Interviewer: The target is an Mce-associated membrane protein from Intrasporangiaceae, possibly just one domain: MVSRYYRDSVQGLYDPAKTNPSFFEASSIGSALVDNVNALNAAKAQKARLTGETKLKSVQHVDTDLAKDLKASPPTVPVVTFLVCYDVTGVNVLDRSGKSIVPTSRKATGLRLLGVVNYEYPSPDGWRVAYVQPKADKC

The starting design is a 69-residue minibinder: MTEEEKEVLEIYERLRKEQVKDYEKNGSGKGVWKDDRGFLTEEERKEYDKLYKKNPKELFNVLIRRLLQ

Structure prediction before any mutation:
Amino acid sequence: MVSRYYRDSVQGLYDPAKTNPSFFEASSIGSALVDNVNALNAAKAQKARLTGETKLKSVQHVDTDLAKDLKASPPTVPVVTFLVCYDVTGVNVLDRSGKSIVPTSRKATGLRLLGVVNYEYPSPDGWRVAYVQPKADKC
Amino acid sequence: MTEEEKEVLEIYERLRKEQVKDYEKNGSGKGVWKDDRGFLTEEERKEYDKLYKKNPKELFNVLIRRLLQ
């Protein structure tokens, strides 16, 4: 799921005018989905697009908590947590004229904590990235 | 980040918090996306529309940096 999330987050913005927001629902939920959809809407309005791919330099399993209580407030769902070292060197952002608007000061690598949840546990098809927490500007 | 982008980020993060809360109340897992701005209340939609009209480049830069940083 982590690899699919990073792929979808960039690929969904290759041609924003043609991307339906539901495209991101296969790999994201919660605040991660909100972030993807907000970025898509901004890219549509700016007539901007992404190219390339995010590379995952490492994915480290940190924790697993399979507790499930959908009647709790807020609901408790199974969560698997990963520390992800990503590399966006190969990702470009193009404005409406096709010019790159990637800042020269971009930090090309970083470390993020991803929470992957499953509202349909134990179904293997129910896993989604629910949140992304920045941890460091380098791995 | 410019001072303008910092101001936009603060407003965006406040609105995003409310959007997530409303999404959790009104959406579920594989639920249908209600519109192109997510699960926003009418008041949140007005605030996003205002932010977008005033600061379209800054909002875009904040959102893209958030996804790529």
């Amino acid at each position: 799921m982590v690899s699919r999330y990073y792929r979808d987050s960039v690929q969904g913005l290759y041609d924003p005018a043609k991307t339906n927001p539901s495209f991101f629902e296969a790999s994201s939920i919660g605040s991660a989905l909100v972030d993807n959809v907000n970025a898509l809407n901004a890219a549509k309005a700016q007539k901007a697009r992404l190219t390339g791919e995010t590379k995952l330099k490492s994915v480290q399993h940190v924790d697993t908590d399979l507790a499930k209580d959908l009647k709790a407030s807020p609901p408790t769902v199974p969560v698997v947590t990963f520390l992800v070292c990503y590399d966006v060197t190969g990702v470009n952002v193009l404005d409406r004229s096709g010019k790159s608007i990637v800042p020269t000061s971009r930090k090309a690598t970083g470390l993020r904590l991803l929470g992957v949840v499953n509202y349909e546990y134990p179904s293997p098809d129910g896993w989604r990235v629910a949140y992304v927490q920045p941890k460091a500007d380098k791995c | 980040m410019t001072e303008e982008e910092k101001e936009v980020l603060e407003i965006y993060e406040r609105l995003r918090k409310e959007q997530v809360k409303d999404y959790e109340k009104n959406g579920s897992g594989k639920g249908v996306w209600k519109d192109d701005r997510g699960f926003l209340t009418e008041e949140e939609r007005k605030e996003y529309d205002k932010l977008y009209k005033k600061n379209p480049k800054e909002l875009f830069n904040v959102l893209i940096r958030r996804l790529l940083q």

How does it sit?

Designer: Its first and third helices flank the target helix running from S31 to Q46. Binder Y12 and Q19 hydrogen-bond to target N38, while R16 and R66 form salt bridges with target D35. Binder F60 nestles among target A42, A43, Q46, A48, V93 and I101, and the tail's backbone bonds to target Y86 and R112. All these structures, and every shift in binding, are computed, with no measurement to confirm them.

Interviewer: What does K34N do?

Designer: The variant is more likely to bind, by the model, and becomes the current lead. Neither side chain at this loop position holds a steady contact. Elsewhere, binder L63 gains packing on target A42, while some contacts with target D35 and N41 disappear. The contacts don't explain the gain.

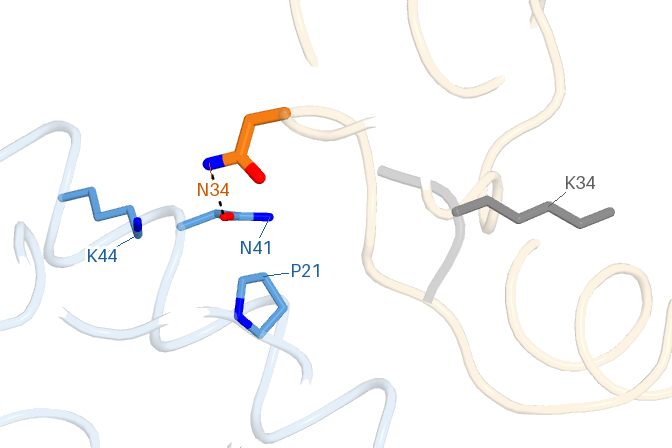
K34N near target P21, N41 and K44, with the old side chain gray, the new one orange and target residues blue. Dashes in these pictures mark polar contacts in a single prediction; the text goes by what most predictions agree on, which may be fewer bonds.

Interviewer: And Y12F+P56Y?

Designer: Predicted binding becomes much less likely, and no reliable pose emerges. Phenylalanine lacks the hydroxyl that Y12 offers target N38, and tyrosine adds bulk where P56 only grazed target Q46. Either could be responsible.

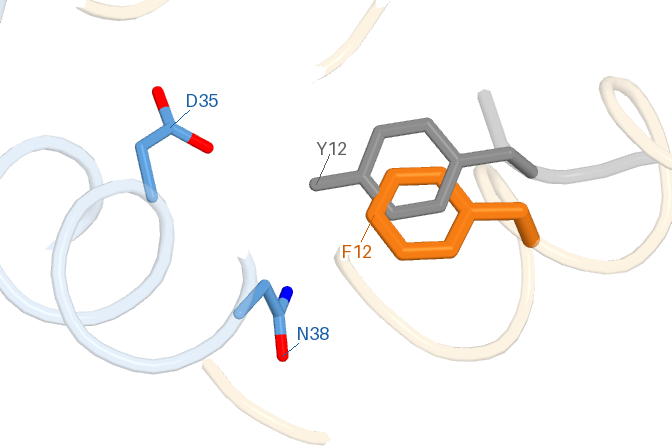
Y12F with target D35 and N38.

Interviewer: How about S28F?

Designer: The model finds this variant far less likely to bind and cannot place it with confidence. Binder S28 sits in a loop with no lasting target contact, so no lost interaction accounts for the drop.

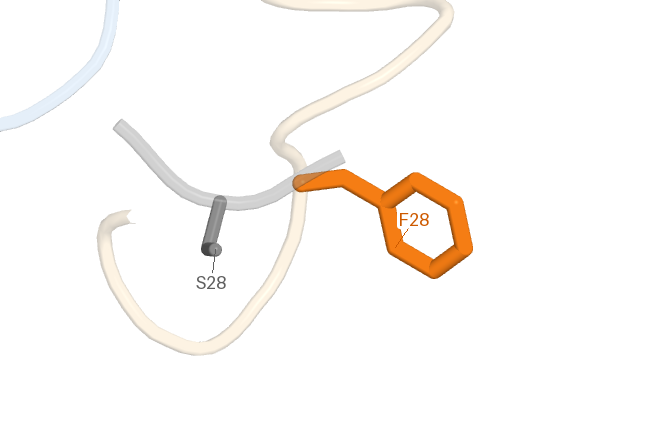
S28F overlaid on the earlier design's pose, with no target residue close enough to draw.

Interviewer: What happens with K57L+R66E, in the third helix?

Designer: It is much less likely to bind, by the model, with no dependable pose. Binder K57 only brushed target Q46, but R66 paired with target D35. Glutamate would face that aspartate with a like charge, a plausible cause, though the mutations aren't separated.

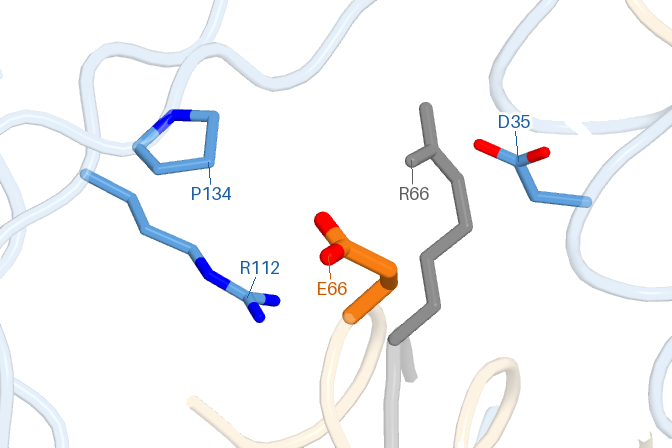
R66E with target D35, R112 and P134.

Interviewer: And E24F+L63I?

Designer: The predicted chance of binding rises, making this the current lead. Binder E24 had no steady contact, whereas F24 packs on target G30, where the absence of a side chain leaves room for a ring. I63 keeps leucine's contact with target N38 and trades A42 for A39. Binder Y23 shifts from target V34 to I29, and I64 leaves target V93. Neither mutation can take the credit alone.

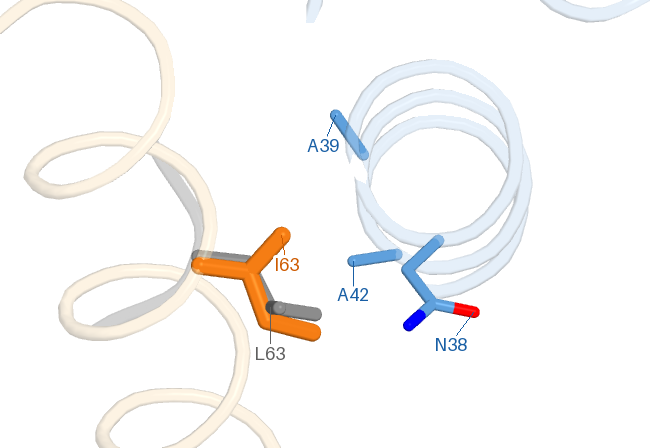
L63I with target N38, A39 and A42.

Interviewer: What about Y12F+F24M?

Designer: By the model, binding is far less likely. Binder F12 still packs on target N38 but cannot hydrogen-bond to it, and M24 only skims target G30 and Y119. Binder R66 also loses its backbone bond to target R112, and L68 its packing on V91. The missing hydroxyl and the missing ring may both matter.

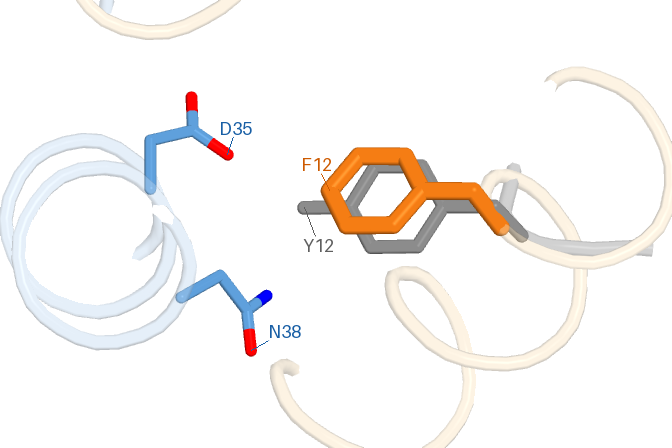
Y12F beside target D35 and N38.

Interviewer: How does Y52S+F60W fare?

Designer: It is much less likely to bind in the prediction. Binder Y52, in the second helix, packed on target A42 and A45 and bonded to the backbone of A42; serine does neither. W60 keeps most of phenylalanine's neighbors but loses target I101. Binder Y48 also drops a hydrogen bond to target N38. The blame can't be divided.

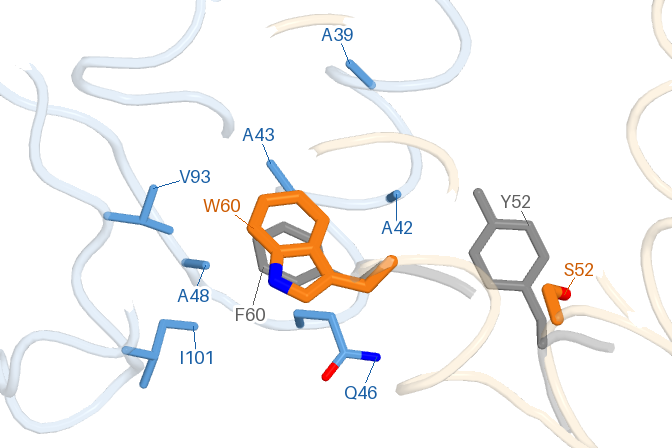
Y52S+F60W with target A39, A42, A43, Q46, A48, V93 and I101.

Interviewer: And P56S?

Designer: The modelled likelihood of binding falls sharply. Serine gains a hydrogen bond to target Q46, which proline hardly touched, but binder Y52 loses its hold on target A42, and Y48 its bond to N38. Proline's rigidity may help position the neighboring second helix.

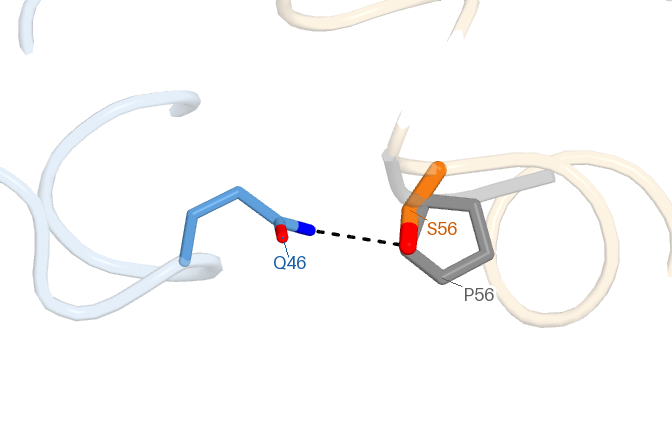
P56S with target Q46.

Interviewer: What does F39L change?

Designer: The variant is about as likely to bind as the current lead, by the model, and isn't kept. Neither residue at this binder loop position steadily touches the target, which may be why a smaller hydrophobic side chain is tolerated.

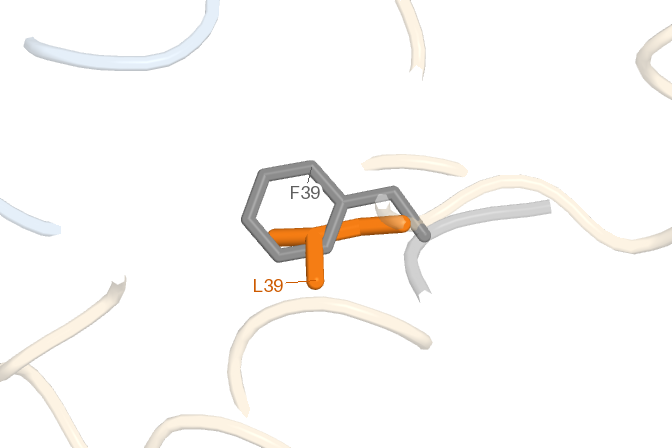
F39L, with no target residue near enough to draw.

Interviewer: And Q69R, at the binder's tip?

Designer: The model rates it far less likely to bind. The backbone bonds to target Y86 and R112 survive, and arginine adds packing on target P134. However, it brings a positive charge close to R112, and repulsion probably outweighs the added contact. Binder Y48 also loses its bond to target N38.

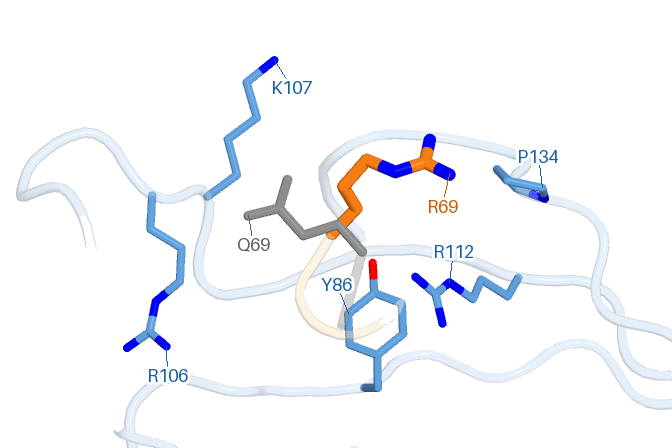
Q69R with target Y86, R106, K107, R112 and P134.

Interviewer: What about its neighbor, L68G?

Designer: Binding is predicted to be much less likely. Leucine packed against target L50 and V91, whereas glycine merely grazes Y86, V88, K107 and R112. Binder L67 loses its backbone bond to R112, and Y52 its bond to target A42. Despite new contacts elsewhere, losing a hydrophobic anchor and loosening the helix end appear costly.

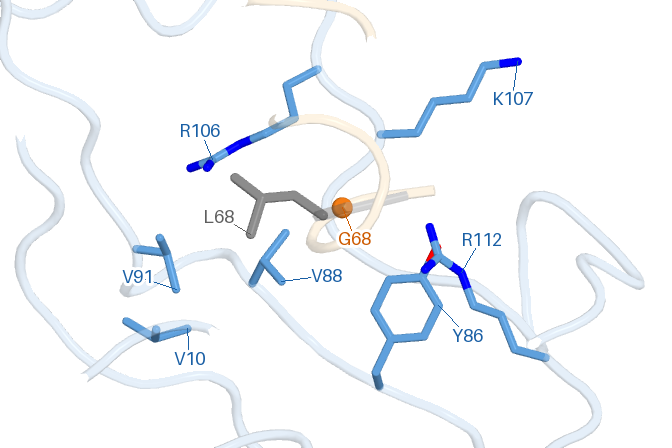
L68G with target residues including Y86, V88, V91 and R112.

Interviewer: How does Y52T come out?

Designer: Far less likely to bind, by the model. Like serine, threonine makes no steady target contact, so the packing on target A42 and A45 and the bond to A42's backbone vanish, along with binder Y48's bond to N38. This mutation stands alone, suggesting that a hydroxyl needs tyrosine's reach and ring to be useful here.

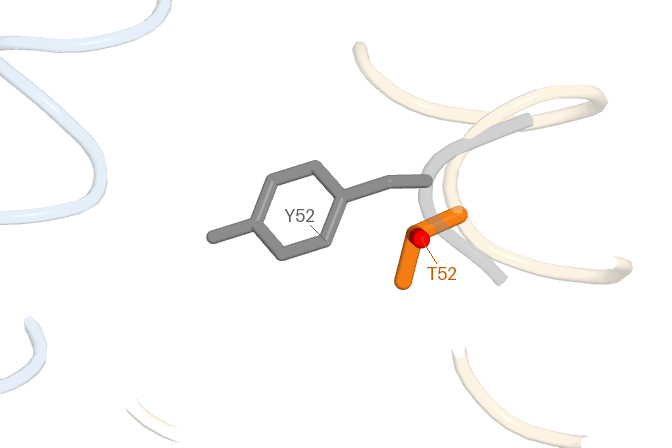
Y52T with the old binder overlaid on the new pose and no target residue close enough to draw.

Interviewer: And L67P?

Designer: Its predicted chance of binding drops steeply, and the pose is uncertain. Binder L67 packed on target N36 and made a backbone bond to target R112. Proline probably distorts the end of the third helix, where that bond forms.

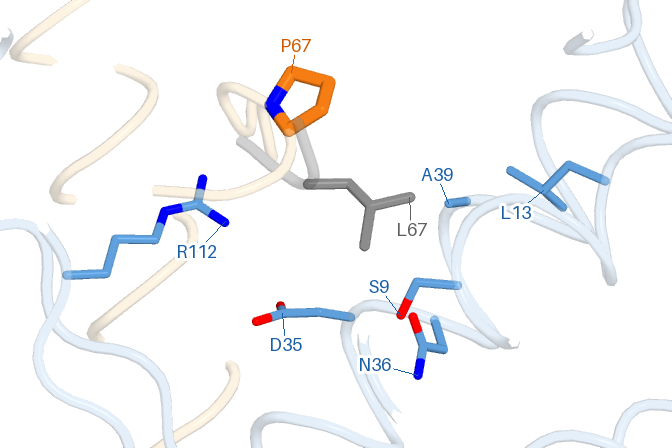
L67P overlaid on the earlier design's pose, with target residues including N36, A39 and R112.

Interviewer: What does S28F do on the current lead?

Designer: Here the model makes binding more likely, and the mutation is carried forward. Serine had no steady contact, while F28 packs on target I29 and Y119, both suitable partners for an aromatic ring. The same mutation did badly before E24F+L63I was present. Perhaps nearby F24 helps seat the ring, though that isn't isolated.

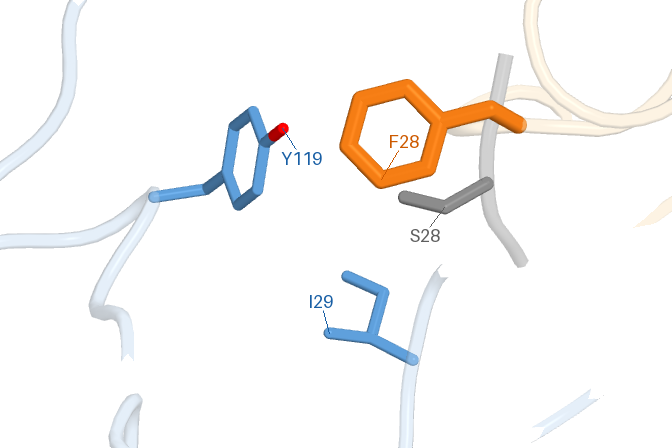
S28F with target I29 and Y119.

Interviewer: And E4R+Q19M?

Designer: That variant is much less likely to bind, according to the model. Binder position 4 makes no steady contact with either charge. M19 retains the packing on target V34 but lacks the amide that bonded to N38. The pose shifts, and binder Y52 loses its bond to target A42. I suspect the missing amide, but can't exclude E4R.

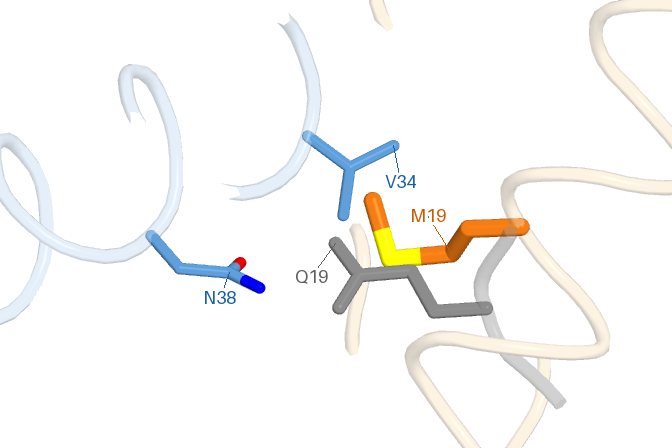
Q19M with target V34 and N38.

Interviewer: What about D36P+P56S?

Designer: Modelled binding becomes far less likely. Binder D36 lightly touched target N41, and P36 just brushes N38. This time S56 only grazes target Q46. New contacts appear with target S9, D35 and N41, but binder Y52 lets go of A42 and A45. That echoes P56S alone, so D36P's share is unclear.

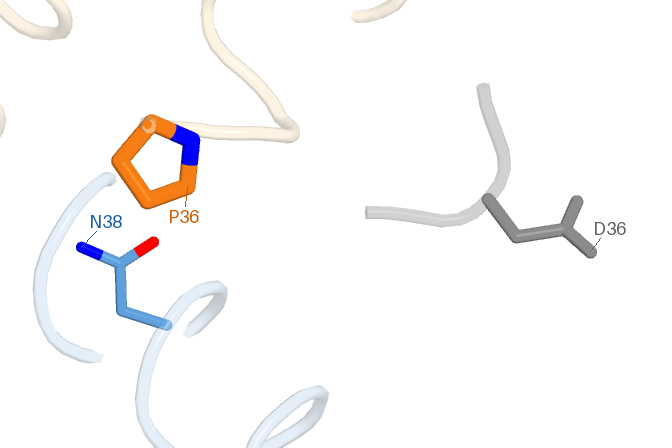
D36P near target N38, with the old binder overlaid on the new pose.

Interviewer: Which design comes out best overall?

Designer: The one carrying E24F+S28F+K34N+L63I, which by the model is far more likely to bind than the start and has a confidently predicted interface: MTEEEKEVLEIYERLRKEQVKDYFKNGFGKGVWNDDRGFLTEEERKEYDKLYKKNPKELFNVIIRRLLQ

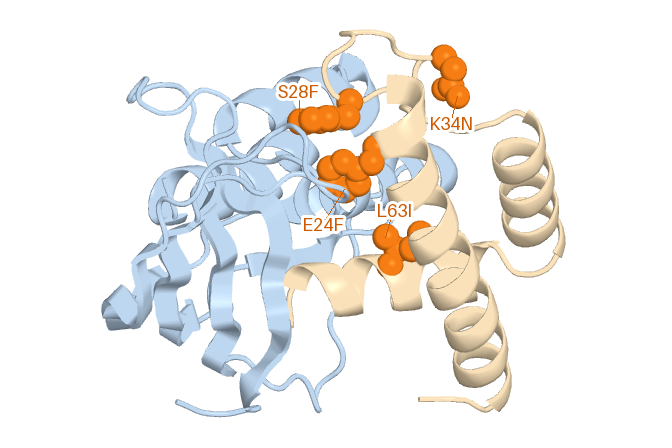
The final complex, with the target pale blue, the binder pale orange and the side chains that differ from the start as orange spheres.

Interviewer: So what does this target want from a binder?

Designer: The predictions favor polar partners for the middle of its helix and hydrophobic packing on either side. Target N38 takes hydrogen bonds from binder Y12, Q19 and Y48, and target D35 pairs with positively charged R16 and R66.

On one side, binder rings at 23, 24 and 28 cover the area around target I29, G30 and Y119, although F28 helps only in the later background. On the other, binder Y52 and F60 surround target A42, apparently aided by P56, with I63 alongside. At the tail, binder L68 packs on target L50 and V91, while the backbone bonds to Y86 and R112.

The predictions argue against small side chains at binder 52 or 68, serine at 56, proline at 67 and added positive charge near target R112. Less certainly, because those mutations came in pairs, they also discourage an acid facing target D35 and the removal of polar groups that reach N38.